# Designing a minibinder for steroid Delta-isomerase

The target is steroid Delta-isomerase from *Pseudomonas putida*.

Target sequence: MNLPTAQEVQGLMARYIELVDVGDIEAIVQMYADDATVEDPFGQPPIHGREQIAAFYRQGLGGGKVRACLTGPVRASHNGCGAMPFRVEMVWNGQPCALDVIDVMRFDEHGRIQTMQAYWSEVNLSVREPQ

Starting binder: SDEEDLARNAPLIEELGGMVYVSYKMQRLFATDPGRPSEKTLRLLRNELAAMEAAVAELSENTEQGRRAKAAFSEKAAELKALVARLEEGKRRR

Computed backbone of the complex, before any changes:
Amino acid sequence: MNLPTAQEVQGLMARYIELVDVGDIEAIVQMYADDATVEDPFGQPPIHGREQIAAFYRQGLGGGKVRACLTGPVRASHNGCGAMPFRVEMVWNGQPCALDVIDVMRFDEHGRIQTMQAYWSEVNLSVREPQ
Amino acid sequence: SDEEDLARNAPLIEELGGMVYVSYKMQRLFATDPGRPSEKTLRLLRNELAAMEAAVAELSENTEQGRRAKAAFSEKAAELKALVARLEEGKRRR
């Protein structure tokens, strides 16, 4: 694939969320360029390269049952970039819980993720009230 | 039986998986500078640690699945314990 079009960016970023939802870590890692960087959360030092990225996803998703879904459309540029709002849902301390995130991605000329920045902090973590 | 042990462990493993996700995201959030976590955040993390330790203690070890799960989640609980201790120490010094 060449540098993705805006429509292709939408498809790639939606596919990424589907892979997070099912927890397919190897498939997620294959979406990244070999020398890609991840800033998650944005504001912490980036991690570099597929080996560190694989370890990052295993640490986050390897424990099991989270669900992820887009909460609005992917915004895509004509120069291979996109931003998307999504939610990760899990059970935490016996309660329904969610983390709201915006991912910003830039793709390379091979259609792989070159940079990823995830915007969130503890203020984006919500716990559903019990009744 | 093995079927009863697997059925007992399944919901514990699911709960632990969600707790591991949050624990790791919080480790990333506070990786280089503990910042000033709110008392609410510290309370939630302490409660998560207690819940993780309780769920790990309840896992049956009669199956290979249960033994592997107990070992893996005990390690994750230890990581969360270290995070909580670090955040509490940083708050006291500031």

All structures and binding outcomes here are computed predictions, not measurements.

## Helix 1 and the loop after it

The binder's loop residue Ala31 only grazes the target's Gln44. Would A31F disrupt binding?

Result: No, predicted binding looks undisturbed. The new ring rests on the target's Pro45 to no evident benefit, and the starting design remains the running best.

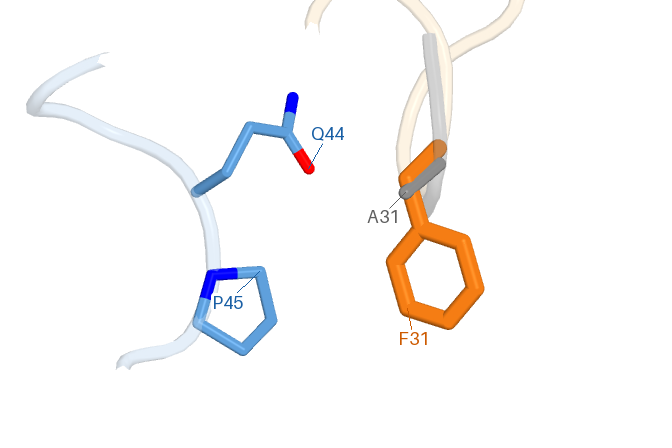
A31F beside target Gln44 and Pro45, with the old side chain gray, the new one orange and target residues blue. Throughout, dashed lines are the polar contacts of just the one model drawn; the text goes by what most predictions agree on, which may be fewer bonds.

On binder helix 1, Glu14 lies against the target's Lys65, and Glu15 hydrogen-bonds to the backbone of target Gly94. With E14D and E15Q, is binding tightened or loosened?

Result: Slightly tightened, by the look of the prediction, and this variant becomes the running best. Asp14 still meets Lys65, while Gln15 only brushes target Val91 and Asn93. These contacts do not explain the gain.

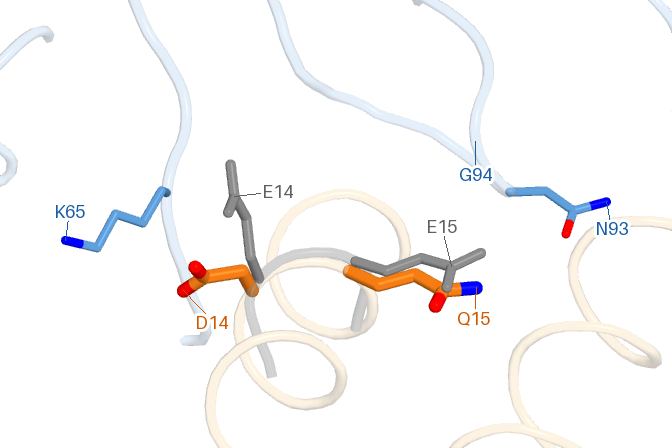
E14D and E15Q with target Lys65, Asn93 and Gly94.

The binder's Tyr21 sits among target Gly60, Leu61, Val66, Val88, Met90 and Leu99. How does predicted affinity change with Y21F?

Result: Predicted affinity rises, and the mutation is carried forward. Phe21 keeps these neighbours except Gly60. The pocket is largely nonpolar, so removing the hydroxyl may spare the cost of burying a polar group.

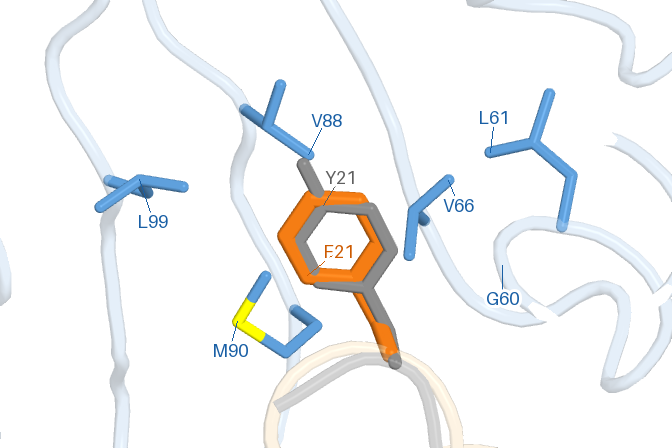
Y21F among target Gly60, Leu61, Val66, Val88, Met90 and Leu99.

## The target's Trp92 patch and the region around Asp40

On binder helix 2, Leu44 touches target Trp92 and Val127, Glu48 leans on Trp92, and Arg43 has no lasting contact. Good or bad for binding: R43A, L44F and E48M?

Result: Slightly good, as modelled, giving a new running best. Phe44 keeps the leucine's partners and adds target Cys97 and Leu125. Met48 lies on Trp92, and Ala43 stays clear. Fuller coverage of a hydrophobic patch is a plausible reason, though no single mutation can take the credit.

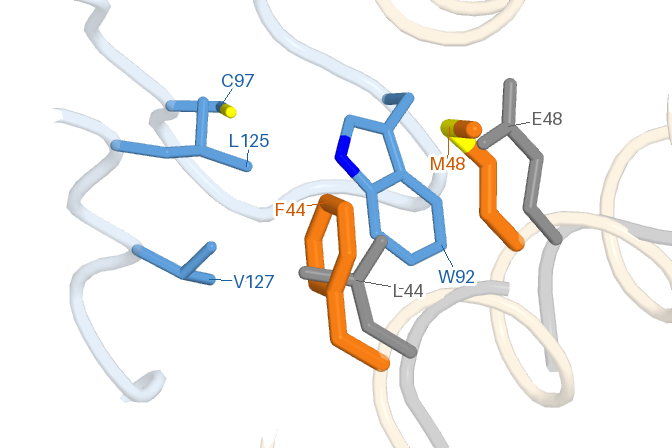
L44F and E48M with target Trp92, Cys97, Leu125 and Val127.

The binder's Tyr24, on helix 1, covers target Phe56, Gln59 and Gly60. Its loop residue Thr32 hydrogen-bonds to target Gln44 and touches Pro45, while its Lys76, on helix 3, skims Gln59. Would Y24F, T32N and K76S disrupt binding?

Result: Yes, predicted binding weakens, and the variant is dropped. Phe24 keeps the same neighbours, Asn32 keeps the hydrogen bonds, and Ser76 loses touch. Elsewhere, binder Gln15 loses a hydrogen bond to the backbone of target Asn93. These modest changes single out no cause.

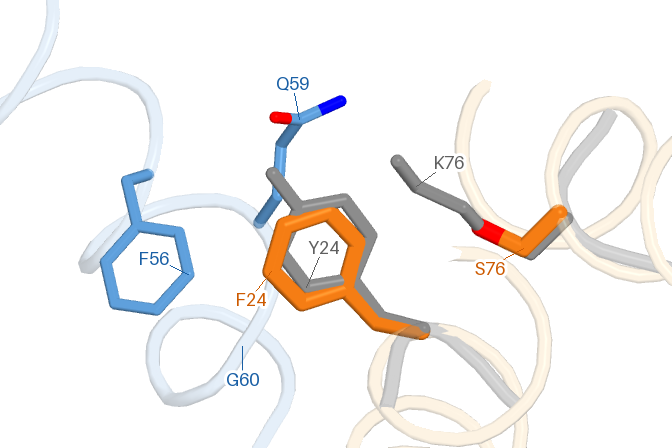
Y24F and K76S with target Phe56, Gln59 and Gly60.

On binder helix 1, Lys25 forms a salt bridge with target Asp40 and lies along Leu99 and Trp120. Binder Arg28 hydrogen-bonds to the Asp40 backbone and touches target Phe56, while Phe73, on binder helix 3, grazes target Gly63. With K25N, R28Y and F73Y, is binding tightened or loosened?

Result: Greatly loosened, in the prediction, so the running best stands. Asn25 retains Trp120, Tyr28 retains Phe56 and Tyr73 still grazes Gly63, but both links to Asp40 vanish. Leaving that acidic residue without its positively charged partners is probably costly.

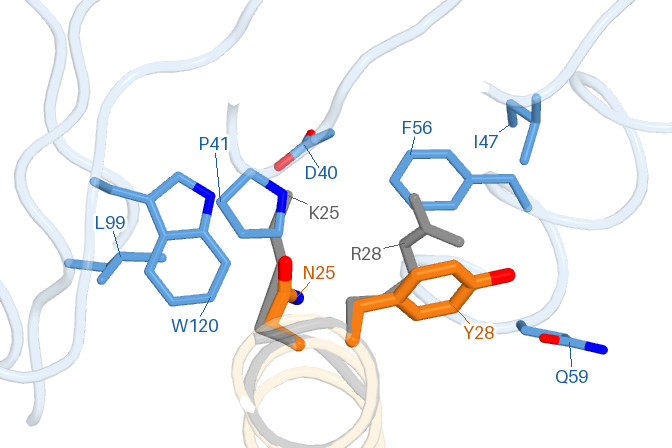
K25N and R28Y with target residues including Asp40, Phe56, Leu99 and Trp120.

## The nonpolar pocket and helix 2

The binder's Phe21 occupies the pocket around target Val88. Its Met48 rests on target Trp92, which its Asn47 scarcely reaches. What happens to predicted affinity with F21Y, N47D and M48V?

Result: Predicted affinity holds steady, and nothing is carried forward. Tyr21 adds target Leu99, Val48 still meets Trp92, and Asp47 makes no stable contact. Since phenylalanine beats tyrosine when tested alone, the other mutations may be offsetting a loss.

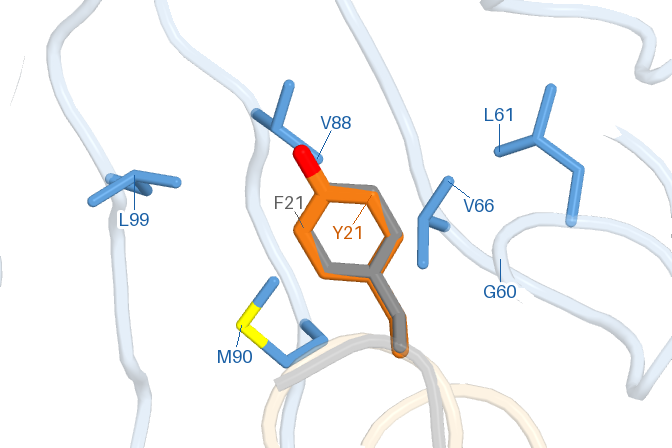
F21Y among target Gly60, Leu61, Val66, Val88, Met90 and Leu99.

The binder's Asn47 sits at the very edge of target Trp92. Is N47Q alone good or bad for binding?

Result: Neither, as computed, and the running best is unchanged. The longer Gln47 still only skims Trp92, suggesting that an amide here contributes little.

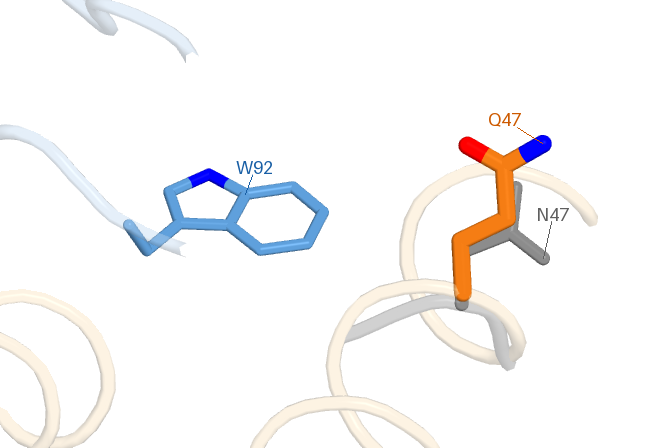
N47Q beside target Trp92.

## Around the target's Gln44 and Glu122

Binder Leu29, on helix 1, touches target Pro41, Trp120, Ser121 and Glu122, and its backbone hydrogen-bonds to Gln44. On binder helix 2, Phe44 spans the target's Trp92 patch and Ala51 touches Trp92 itself. Would L29V, F44V and A51S disrupt binding?

Result: No, modelled binding is about the same, and the running best stays. Val29 loses Glu122 but keeps the backbone bond, and Val44 holds only target Trp92 and Val127. Ser51 gains a hydrogen bond to target Asn93, which, along with new contacts elsewhere, may compensate for the smaller side chains.

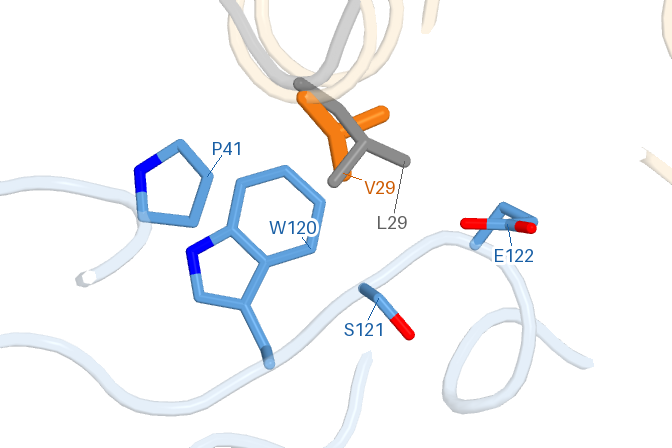
L29V with target Pro41, Trp120, Ser121 and Glu122.

Binder Met26, on helix 1, lies against target Glu122 and Leu125. Binder Thr32 bonds to target Gln44 through both backbone and side chain, and touches Pro45. Do M26Y and T32Q tighten or loosen binding?

Result: They are predicted to loosen it and are set aside. Tyr26 keeps the methionine's partners, but Gln32 loses the side-chain bond to Gln44, and binder Leu29 leaves target Pro41. Glutamine may be too long for that bond, though the bulky tyrosine could also be responsible.

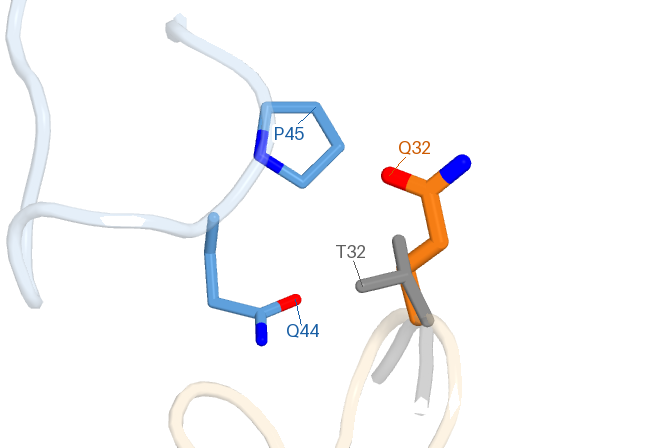
T32Q with target Gln44 and Pro45.

## Helices 1 and 2, from target Lys65 to Trp92 and Asp40

On binder helix 1, Ala10 has no regular partner, Asp14 meets target Lys65, and Gln15 hydrogen-bonds to the backbone of target Asn93. How does predicted affinity respond to A10D, D14E and Q15E?

Result: Predicted affinity holds steady, so the variant is not kept. Neither Asp10 nor Glu14 settles on the target. Glu15 keeps the backbone bond and adds contact with target Trp92. Small gains and losses may cancel.

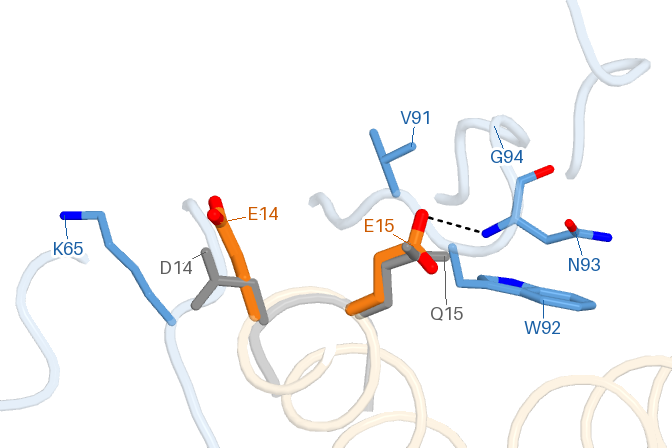
D14E and Q15E with target Lys65 and Val91 through Gly94.

Again the binder's Asp14 and Gln15 start beside target Lys65 and Asn93, with its Met48 on target Trp92. Good or bad for binding: D14E, Q15E and M48A?

Result: Bad, according to the prediction, and the running best stands. Glu14 loses Lys65, Glu15 keeps its backbone bond, and Ala48 hardly reaches Trp92. The same mutations at 14 and 15 are tolerated alongside A10D, so suspicion falls on alanine being too small to cover the tryptophan.

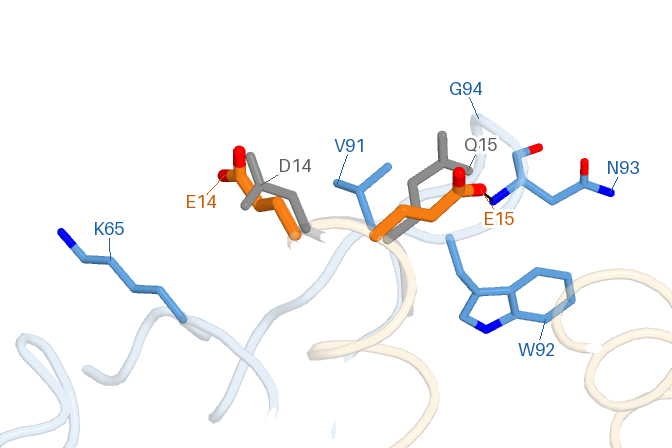
D14E and Q15E near target Lys65, Val91, Trp92, Asn93 and Gly94.

The binder's Lys25 and Arg28 both engage target Asp40, while its Phe44 covers target Trp92, Cys97, Leu125 and Val127. Would K25A, R28K and F44I disrupt binding?

Result: Yes, binding is expected to weaken, and the variant is discarded. Ala25 touches only target Trp120, Lys28 only target Phe56, and Ile44 only Val127. Losing the Asp40 links again accompanies a decline, which suggests they matter, although thinner packing at position 44 may contribute.

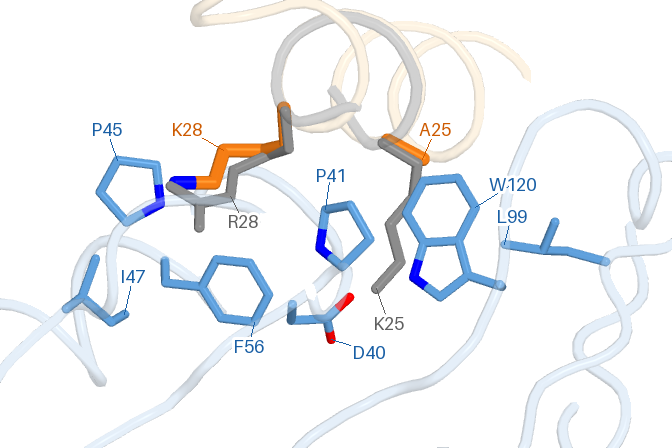
K25A and R28K with target residues including Asp40, Phe56, Leu99 and Trp120.

Binder Gln15 bonds to the backbone of target Asn93. On binder helix 2, Met48 lies on target Trp92 and Ala54 has no lasting contact. With Q15E, M48V and A54D, is binding tightened or loosened?

Result: Tightened, as modelled, and this variant becomes the running best. Glu15 keeps its bond and also touches Trp92, as do binder Val48 and Val22, while Asp54 stays clear. A snugger fit around the tryptophan may help. However, Q15E and M48V each also appear in variants with no gain, and A54D is never tested alone, so the credit belongs to the combination.

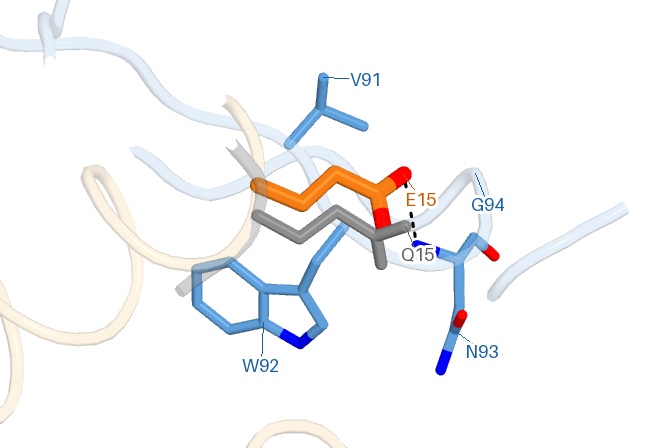
Q15E with target Val91, Trp92, Asn93 and Gly94.

Binder Glu15 now meets target Trp92 and the Asn93 backbone, and binder Val22, also on helix 1, sits against target Met90 and Trp92. What change in predicted affinity follows E15Q and V22L?

Result: Predicted affinity falls, and neither mutation is kept. Gln15 retains the backbone bond but leaves Trp92, Leu22 keeps the valine's partners, and binder Phe44 loses target Cys97. The lost tryptophan contact or crowding by the larger leucine could each be the cause.

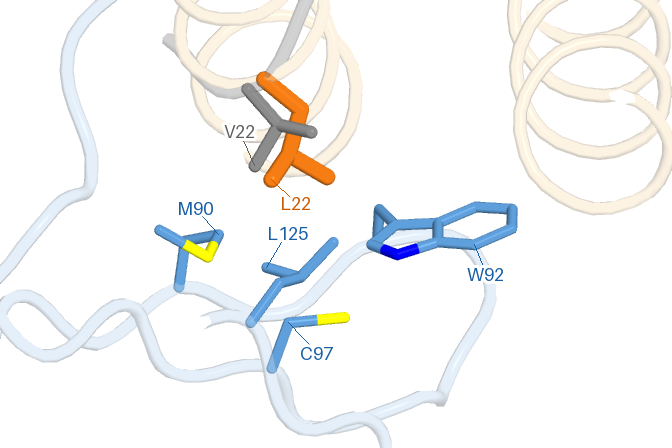
V22L with target Met90, Trp92, Cys97 and Leu125.

## The whole interface

The overall best design carries E14D, Y21F, R43A, L44F, E48V and A54D, with position 15 back at its original glutamate. It is predicted to bind far better than the start, and its interface is modelled with confidence.

Final binder: SDEEDLARNAPLIDELGGMVFVSYKMQRLFATDPGRPSEKTLAFLRNVLAAMEDAVAELSENTEQGRRAKAAFSEKAAELKALVARLEEGKRRR

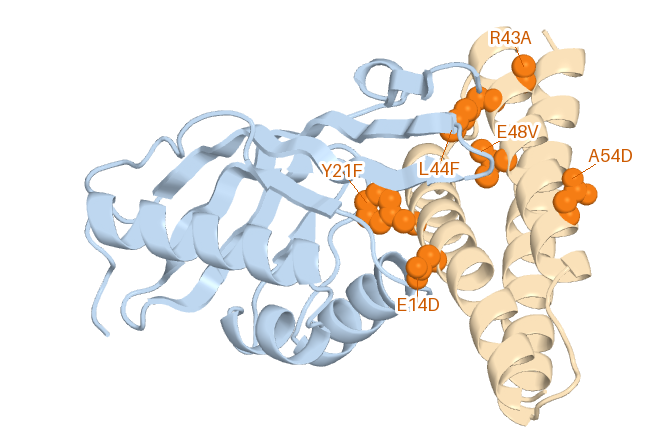
The final complex, with the target pale blue, the binder pale orange and side chains that differ from the start as orange spheres.

So what does this target want? On binder helix 1, the predictions favor phenylalanine at 21 for the nonpolar pocket, the only gain traced to a single mutation. They also favor keeping Lys25 and Arg28 as partners for target Asp40, Tyr24 against target Phe56, and leucine or valine at 29 against target Pro41. In the following loop, the binder's short, polar Thr32 suits target Gln44.

Around target Trp92, they favor a close-fitting cover of binder side chains: Glu15, a compact Val22, a hydrophobe at 44, where phenylalanine reaches furthest, and valine or methionine at 48.

They disfavor variants that abandon Asp40, shrink binder position 48 to alanine, replace Thr32 with an amide or enlarge Val22 to leucine. Each of those changes comes with other mutations, so each warning remains an inference.